# Reading a nanobody interface on a YtkA-like domain

The target was a YtkA-like domain-containing protein from unclassified Gammaproteobacteria: MLKKFVVLFFISSTCASAQSIAPNLETISQHGYIIKIFSELSPITINNIHNWIINIEDSNYNPISDLTINVYGGMPVHSHGLPTNPKVTSQILPGVYKLEGIKFHMAGEWEIVMEIKKDNSTDIAKIIFDIK

The starting binder was a 121-residue nanobody: QVQLQESGGGLVQAGGSLRLSCAASRSISSFDSVNWYRQPPGMQRELVATITISGDTDYADSVKGRFTISRDRARNTVYLQMNSLKPEDTGVYYCNAGELVAGTPRTEQYWGQGTQVTVSS

Predicted complex (target, then binder):
């Protein structure tokens, strides 16, 4: 009498999107929003005006739409701000914002502050990073 | 070390004006917000006015239209102009600065020692 082993085949779906683009920068806002930045320039080079994509999600990874985002920057050890006035010009997709006209004119440590507004609420996010 | 020093408090008659100053030992552009709080006699400290990094301002309902927060980056000073003062405005006024720790949701806060404002009827 042959004992048949019942082999349960779990079909592991190989994810067709196994490669995702890693963000150049990421942080968490004061209110707990997850913020990922994708730079048009990779690596970011000095004295080149370029654009960023800013992805904003809540702690459950739901995209956050209809935000007003103001971006400020400077070098923590200098009195220097950004040499340009970058602006969020559009929401490309829910929670996906295009920042146009950013430039870094010096190598070194930079700080980017994002002021994020929805209705009567203001949130803040801050990233410190180096530019070569 | 961040130090905040308030000045400009005093005794004033109802309907009068005072201008409070908050001098910072570090550039005020390095803070994400600078705030004025007050503590009325026997009460909890309450937020009065805020100025954010963008220069946007906000006020408690009880002071809207009478108080104005402003800043002078060159002097590292934040001001509170208080007009049409009422006895209810009596209290110790504190300068407060908030600084978000980069890459985190945590805010560091710095407090001044306070300046007394007394509004007589």
């Amino acid at each position: 009498m042959l004992k048949k082993f019942v082999v349960l085949f779990f079909i592991s779906s190989t994810c067709a999107s196994a490669q995702s683009i890693a963000p150049n920068l990421e942080t968490i806002s004061q209110h707990g929003y997850i913020i990922k930045i994708f730079s048009e320039l990779s690596p970011i080079t000095i004295n080149n005006i370029h654009n960023w994509i800013i992805n904003i999600e809540d702690s459950n990874y739901n995209p956050i739409s209809d935000l007003t985002i103001n971006v400020y920057g400077g070098m923590p050890v200098h009195s220097h701000g950004l040499p340009t006035n970058p602006k969020v010009t559009s929401q490309i997709l829910p929670g996906v914002y295009k920042l146009e006209g950013i430039k870094f004119h010096m190598a070194g440590e930079w700080e980017i502050v994002m002021e994020i507004k929805k209705d009567n609420s203001t949130d803040i996010a801050k990233i410190i990073f180096d530019i070569k | 070390q961040v130090q905040l020093q308030e000045s400009g408090g005093g005794l004033v008659q109802a309907g009068g004006s005072l201008r409070l100053s908050c001098a910072a030992s570090r550039s005020i552009s390095s803070f994400d917000s600078v705030n004025w709080y007050r503590q009325p006699p026997g009460m909890q400290r309450e937020l009065v006015a805020t100025i954010t990094i963008s220069g946007d301002t906000d006020y408690a309902d009880s002071v809207k239209g009478r108080f104005t927060i402003s800043r002078d980056r060159a002097r590292n000073t934040v001001y509170l102009q208080m007009n049409s003062l009422k006895p209810e405005d009596t209290g110790v006024y504190y300068c407060n600065a908030g600084e978000l720790v980069a890459g985190t949701p945590r805010t560091e806060q710095y407090w001044g020692q306070g300046t007394q404002v007394t509004v007589s009827s």

The site lay mostly on β-strands, taking in target residues 27–32, 68–72, 113–117 and 120–128. In the starting model, the binder's CDR1 reached target Ile124 and Lys126, CDR2 faced Tyr72, Val113, Glu115 and Lys117, and CDR3 lay against Thr27, Ile28, Gln30 and the stretch from Ile124 to Ile128. Residues are numbered sequentially along each chain, not by an antibody scheme.

All structures and binding effects here came from computation, not experiment. Each variant was made from, and compared with, the working design, meaning the best one up to that point.

## 1. Ile53→Phe/Ser54→Arg/Asp56→Asn/Pro105→His

With these mutations in place, the target was predicted to be engaged less well than by the starting design. No reliable bound model emerged. In CDR2, Ile53 had packed on target Tyr72 and Val113, Ser54 had hydrogen-bonded to Glu115, and Asp56 had formed a salt bridge with Lys117. In CDR3, Pro105 had rested on target Ile28 and Gln30. With all these changed together, no single cause could be assigned, and the starting design was kept.

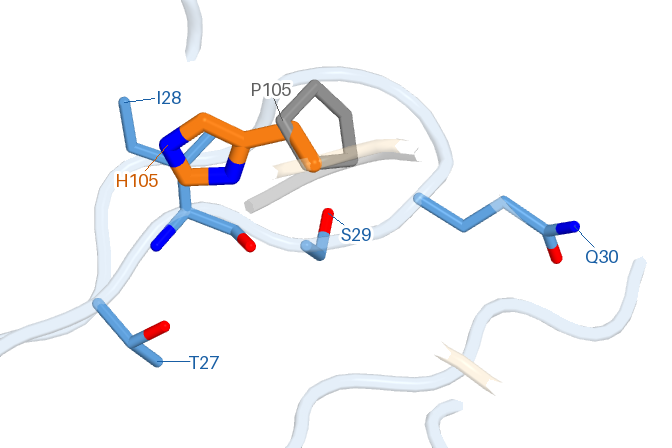
Pro105→His, overlaid on the earlier pose near target Ile28 and Gln30, with the old side chain gray, the new one orange and target residues blue. The close-ups each come from a single predicted structure, whose polar contacts are dashed; the text follows the consensus of the predictions, so the two can differ.

## 2. Ile53→Pro

Where Ile53→Pro was made, predicted affinity slipped. The isoleucine's packing on target Tyr72 and Val113 gave way to a complex that could not be modelled with confidence. Proline has a shorter reach and constrains the backbone, so it may have both weakened that hydrophobic contact and distorted CDR2. Ile53 stayed.

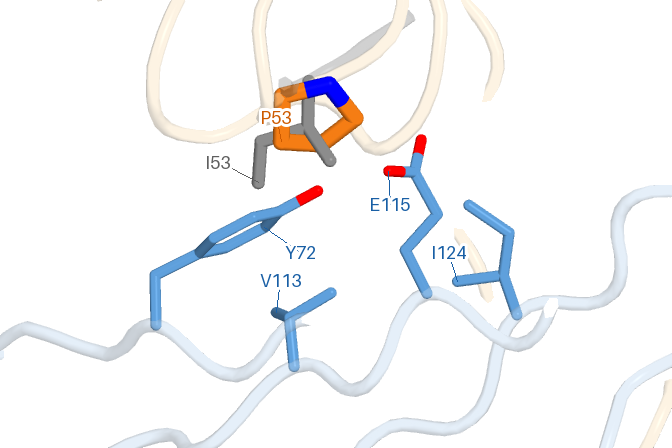
Ile53→Pro beside target Tyr72, Val113, Glu115 and Ile124.

## 3. Pro105→Arg

Pro105→Arg was predicted to be affinity-enhancing. Like the proline, arginine packed on target Ile28 and Gln30, but it also reached Gly32 and hydrogen-bonded to the backbone of Gln30 and His31. Its long aliphatic stem can pack while its guanidinium tip donates hydrogen bonds to exposed carbonyls, which probably explained the gain. Binder Thr52 lost its hydrogen bond to target Glu115, evidently an affordable cost. This variant became the working design.

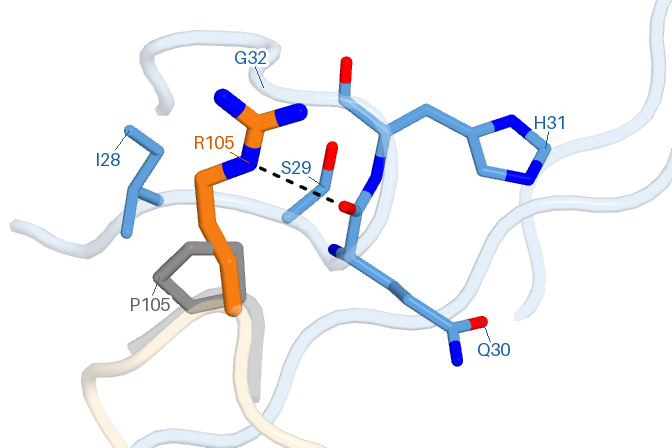
Pro105→Arg against the target segment from Ile28 to Gly32.

## 4. Arg105→Gly

The Arg105→Gly variant probably bound far worse, according to the prediction. No dependable pose was found. Glycine has no side chain to cover target Ile28, Gln30 and Gly32 or to reach the backbone of Gln30 and His31, and its flexibility may also have loosened CDR3. Arg105 was retained.

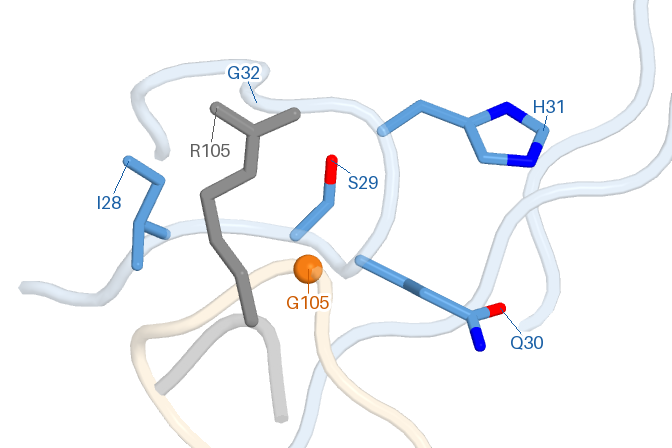
Arg105→Gly, overlaid on the earlier pose beside target Ile28 through Gly32.

## 5. Leu100→Tyr

Taken alone, Leu100→Tyr was predicted to bind the target much less tightly than the working design. The leucine, in CDR3, had nestled among target Gln30, Ile124, Ala125 and Lys126, whereas the tyrosine variant had no convincing placement. A rigid ring with a polar tip was plausibly too large or the wrong shape for that space. The mutation was dropped.

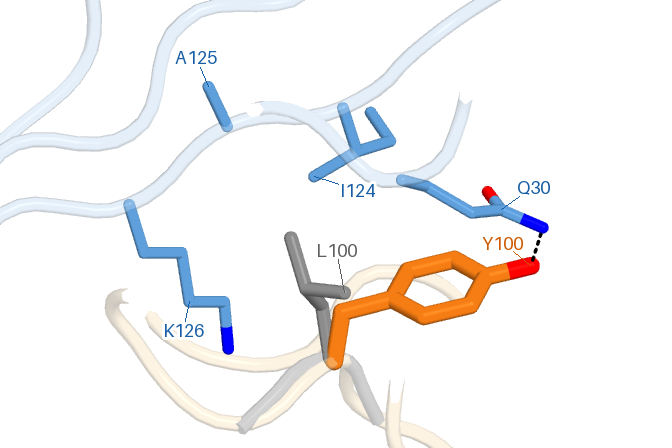
Leu100→Tyr among target Gln30, Ile124, Ala125 and Lys126.

## 6. Ile53→Leu/Asp56→Tyr/Thr57→Asp/Glu99→Asn

When these mutations were made together, modelled binding was better. Leu53 kept the packing on target Tyr72, gave up Val113 and bonded to Glu115 through its backbone. Asp56 had paired with target Lys117 but also sat near the like-charged Glu115; Tyr56 instead packed on both and on Asn70. Asp57 made a backbone hydrogen bond to Lys117, where threonine had made no lasting contact. Asn99, like the glutamate before it, only grazed target Lys126.

Nearby, binder Thr52 regained its hydrogen bond to Glu115 and packed against it, and Ser54 added a backbone bond to it. Relief of charge repulsion may have let CDR2 settle closer, although no mutation could be credited individually. All four entered the working design.

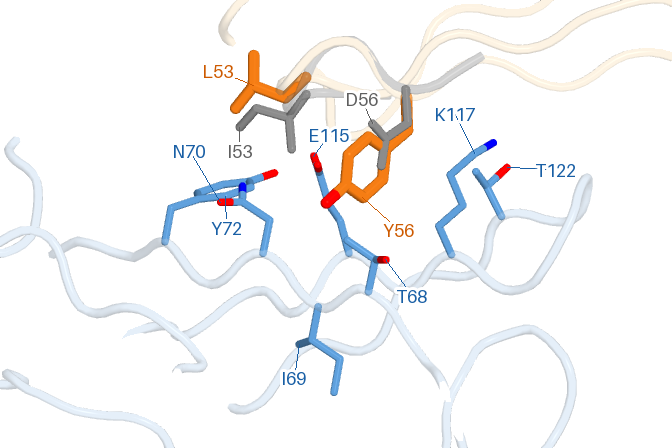
Asp56→Tyr/Ile53→Leu near target Asn70, Tyr72, Glu115 and Lys117, with the old binder overlaid on the new pose.

## 7. Asn99→Gln/Leu100→Phe/Thr104→Ile/Arg105→His

With this CDR3 set in place, predicted engagement of the target was far worse. The complex could not be placed reliably. Asn99 and Thr104 had only brushed the target, so the likelier culprits were the aromatic ring at 100, recalling variant 5, and a histidine probably too short to copy arginine's bonds to target Gln30 and His31. None was kept.

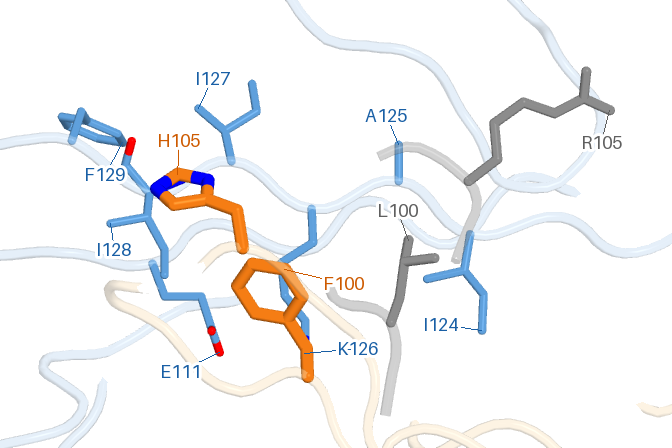
Leu100→Phe/Arg105→His, overlaid on the earlier pose near target Glu111 and Ile124 through Phe129.

## 8. Asp32→Asn/Leu53→Ile/Leu100→Ala/Arg105→Pro

Where these mutations were combined, computed affinity fell sharply. No trustworthy pose remained. Asn32 lacked the charge for the CDR1 salt bridge to target Lys126, and Ala100 offered little of leucine's packing surface. Positions 53 and 105 reverted to their starting residues, the latter surrendering its hydrogen bonds to the target backbone. The losses may have added up, and the working design stood.

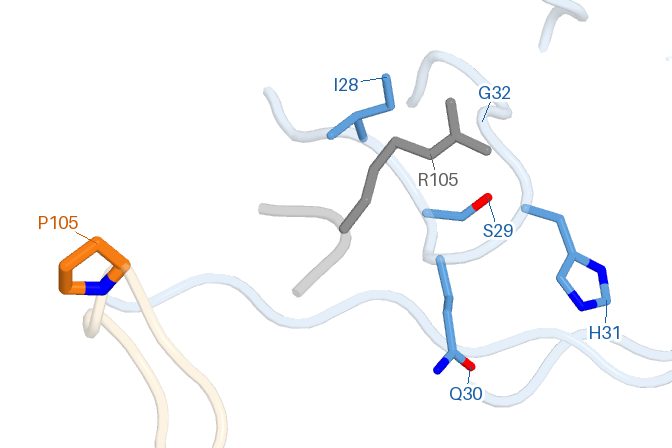
Arg105→Pro, overlaid on the earlier pose beside target Ile28 through Gly32.

## 9. Leu100→Tyr

Leu100→Tyr, now tested with the remodelled CDR2, was predicted to be strongly affinity-reducing. Leucine had packed on target Gln30, Ile124 and Ala125, with a backbone hydrogen bond to Lys126; tyrosine again gave no credible complex. The same result in two backgrounds suggested a local problem of fit. Leu100 stayed.

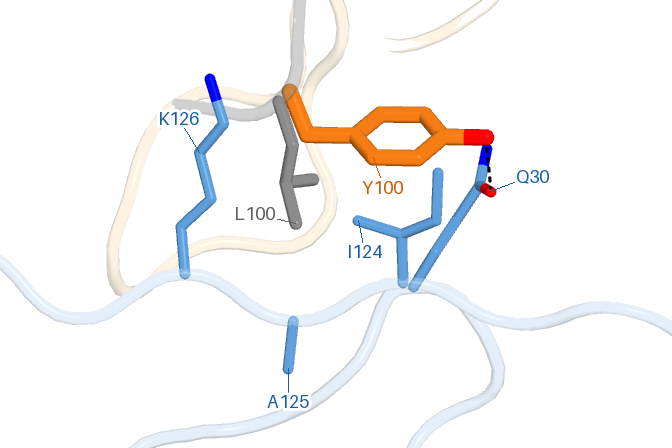
Leu100→Tyr beside target Gln30 and Ile124 through Lys126.

## 10. Asn99→Trp

The Asn99→Trp variant probably bound worse, judging by the model. Despite its size, tryptophan merely skimmed target Lys126, as asparagine had. Binder Asp32 gained packing on target Ile124 and Thr107 on Gln30, but Thr52 stopped packing on Glu115, and Tyr56 came away from Asn70 and Glu115. The bulky ring may have shifted the binder at CDR2's expense, though its own contacts did not explain the decline. It was not adopted.

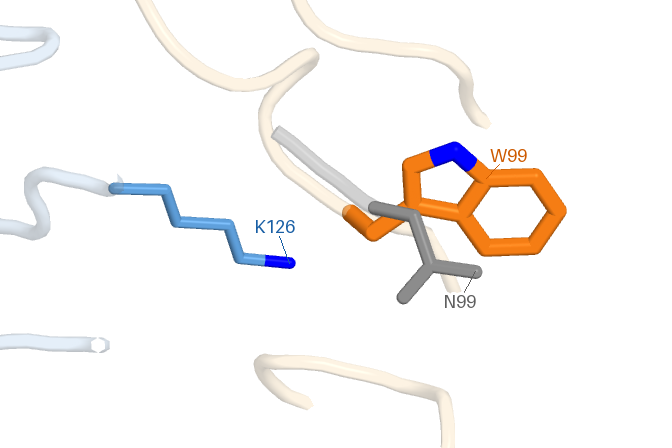
Asn99→Trp near target Lys126.

## 11. Asp57→Pro

On its own, Asp57→Pro was expected to bind less tightly than the working design. The backbone hydrogen bond to target Lys117 vanished, and proline made no stable contact. Neighbouring Tyr56 lost its packing on target Asn70 and Glu115, while Asp32 picked up Ile124 and Leu53 picked up Val113. Proline lacks an amide hydrogen and restricts backbone angles, so it may have disturbed this part of CDR2. Asp57 remained.

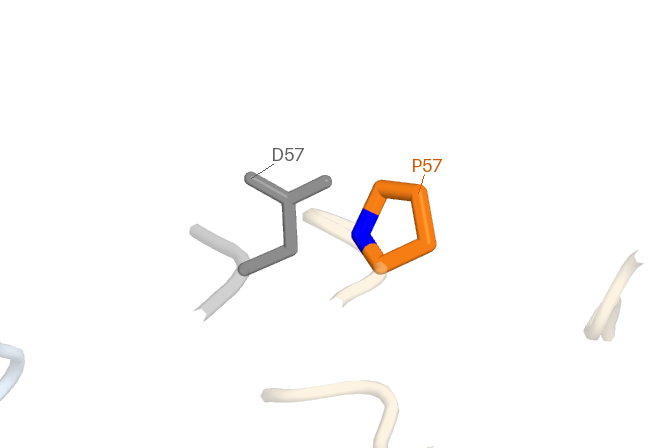
Asp57→Pro, with no target residue close enough to be drawn.

## 12. Tyr56→Asn/Asp58→Arg/Arg105→Lys

When these mutations were made, predicted binding was much poorer. The bound arrangement was left unresolved. Asn56 lacked the ring that had covered target Asn70, Glu115 and Lys117. Asp58 had packed on target Ser121 and hydrogen-bonded to the Thr122 backbone, a role arginine may have been ill suited to take over. Lys105 preserved the charge but not the broad guanidinium group. Their effects could not be separated, and all were discarded.

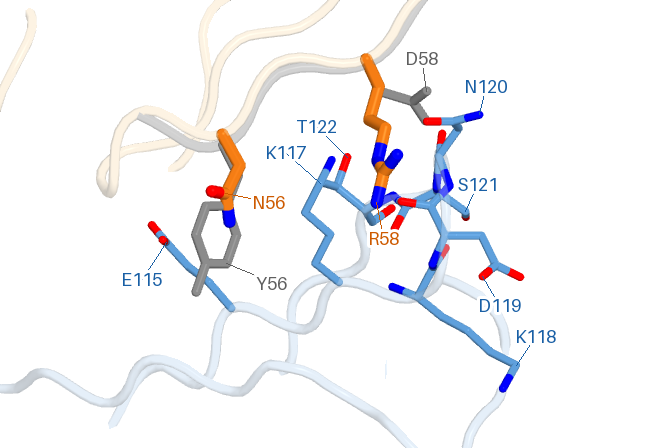
Tyr56→Asn/Asp58→Arg, overlaid on the earlier pose near target Glu115 and Lys117 through Thr122.

## 13. Ser54→Ile/Asp58→Phe/Asn99→Ser/Arg105→Lys

With these mutations in place, the target was engaged far less well in the prediction. No firm pose emerged. Hydrophobic residues replaced the Ser54 hydroxyl that bonded to target Glu115 and the Asp58 carboxylate beside Thr122, plausibly leaving polar partners unsatisfied. Lysine again replaced Arg105, while position 99 had little contact to lose. The working design was unchanged.

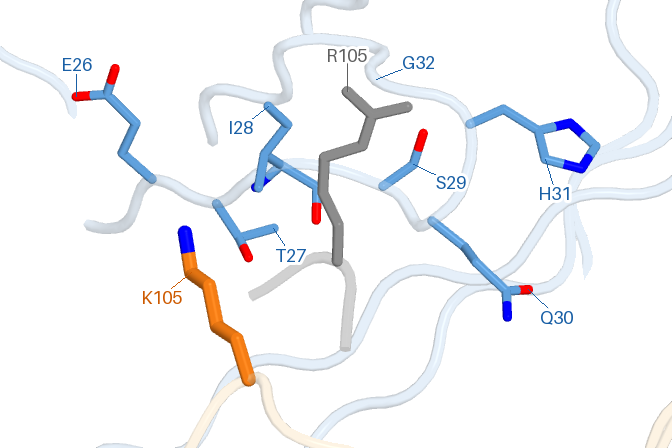
Arg105→Lys, overlaid on the earlier pose beside target Glu26 through Gly32.

## 14. Leu53→Ile/Tyr56→Asp/Leu100→Glu/Arg105→Lys

Where this set was introduced, modelled affinity dropped steeply. The binder found no well-defined position. Glu100 would have put a charge against target Ile124 and Ala125, where leucine had packed, and Asp56 would have restored the like charge near Glu115. Either could have contributed, as could the changes at 53 and 105. Nothing was carried forward.

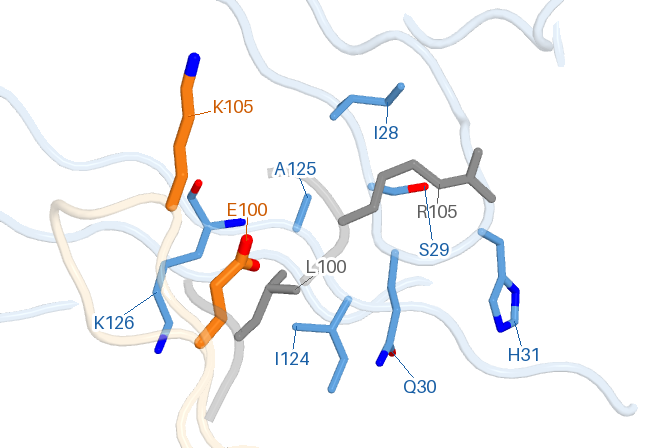
Leu100→Glu/Arg105→Lys, overlaid on the earlier pose near target Ile28 through His31 and Ile124 through Lys126.

## 15. Ser54→Val/Leu100→Val/Thr104→Gly/Arg105→Phe

This combination was computed to be heavily affinity-reducing. It yielded no reliable complex. Val54 had no hydroxyl for target Glu115, and Phe105 had no side-chain donors for the backbone of Gln30 and His31. Val100 remained hydrophobic but was shorter than leucine, and Gly104 may have made the loop more mobile. Blame could not be apportioned, and the set was rejected.

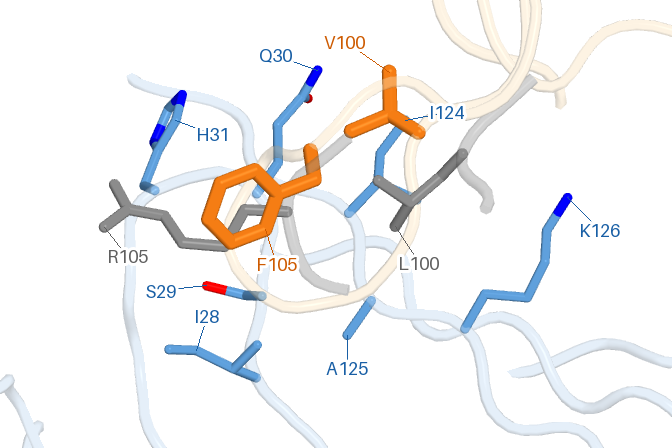
Arg105→Phe/Leu100→Val, overlaid on the earlier pose near target Ile28 through His31 and Ile124 through Lys126.

## 16. Leu53→Ile/Asp58→Leu/Leu100→Tyr/Thr107→Ser

By prediction, this variant probably bound far worse. Its pose was uncertain. Leu100→Tyr had already produced such a result alone and may have sufficed here. Little could therefore be learned about Ile53, about losing the Asp58 bond to target Thr122, or about whether serine could maintain Thr107's hydrogen bond to target Gln30. The working design stood.

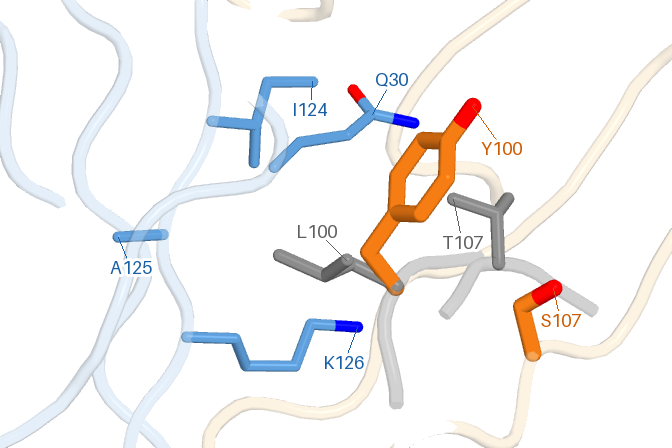
Leu100→Tyr/Thr107→Ser, overlaid on the earlier pose near target Gln30 and Ile124 through Lys126.

## 17. Asp32→Asn/Leu53→Ile/Tyr56→Asp

Taken together, these mutations were expected to make binding much weaker. No confident model was obtained, although CDR3 was untouched. Ile53 and Asp56 had been tolerated in the starting design, which cast suspicion on the lost salt bridge between Asp32 and target Lys126. However, Asp56 now sat beside Asp57 as well as target Glu115, so crowded negative charge was another possible cause. None was retained.

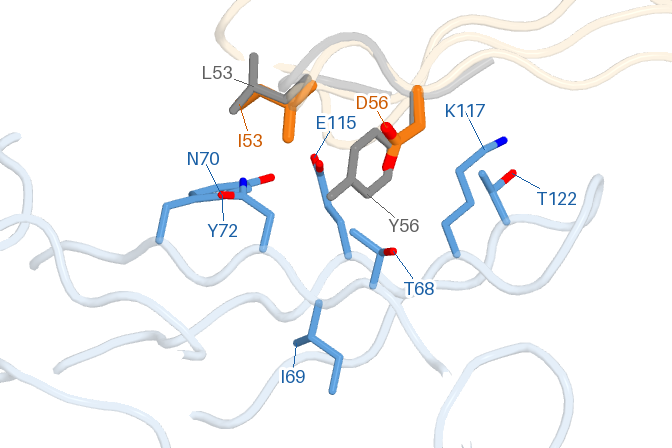
Tyr56→Asp/Leu53→Ile, overlaid on the earlier pose near target Asn70, Tyr72, Glu115 and Lys117.

## 18. Ser33→Leu/Val34→Met/Arg106→Glu

When these mutations were made, binding was predicted to be better. In CDR1, Ser33 had scarcely reached target Ile124, whereas Leu33 packed on it, a natural pairing of aliphatic side chains. Binder Asp57 also gained a backbone hydrogen bond to target Thr122. Positions 34 and 106 made no sustained target contact before or after. Leu33 offered the most direct explanation, but indirect effects of the other two could not be excluded. All three were kept.

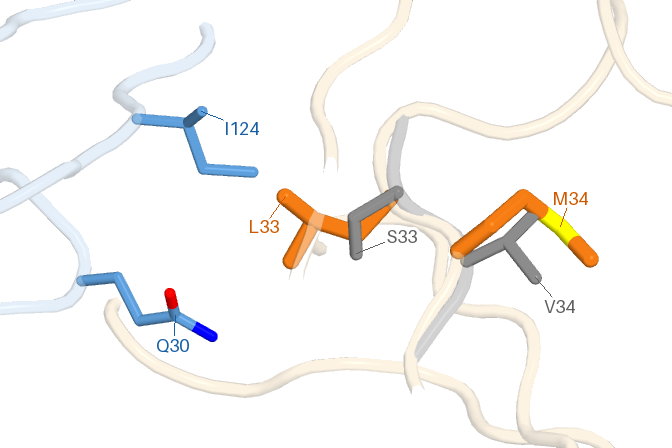
Ser33→Leu/Val34→Met near target Gln30 and Ile124.

## The final design and what the target favors

Variant 18 was the best design overall, combining its own mutations with those of variants 3 and 6: QVQLQESGGGLVQAGGSLRLSCAASRSISSFDLMNWYRQPPGMQRELVATITLSGYDDYADSVKGRFTISRDRARNTVYLQMNSLKPEDTGVYYCNAGNLVAGTRETEQYWGQGTQVTVSS

It was predicted to bind far better than the starting design, with moderate confidence in the modelled interface.

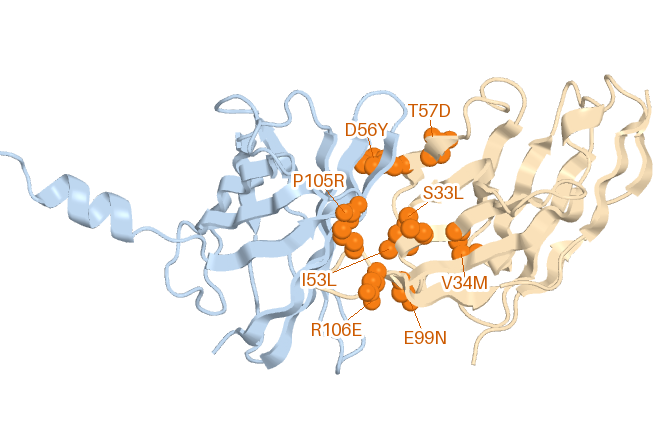
The whole final complex, with the target pale blue, the binder pale orange and side chains that differ from the start shown as orange spheres.

In CDR3, the predictions favored arginine at 105, packing along target Ile28, Gln30 and Gly32 and bonding to the backbone of Gln30 and His31. They favored a medium aliphatic side chain, leucine, at 100, against target Gln30 and Ile124 through Lys126. These two positions had the clearest support from single mutations. Binder Ala102, Gly103 and Thr107 completed the loop's contacts.

In CDR2, the favored arrangement had small hydroxyl residues at 52 and 54 for target Glu115, leucine at 53 on Tyr72, and tyrosine at 56 across Asn70, Glu115 and Lys117. Aspartates at 57 and 58 engaged target Lys117, Ser121 and Thr122, with Asp57 forming a salt bridge to the lysine. In CDR1, the models favored an acid at 32 for target Lys126 and leucine at 33 for Ile124. Most of these preferences rested on contacts and grouped mutations, so they were less certain.

The predictions argued against tyrosine at 100, glycine at 105, proline at 53 or 57, and tryptophan at 99. More tentatively, they discouraged an acid at 56, hydrophobic replacements at 54 or 58, and treating lysine as a substitute for Arg105.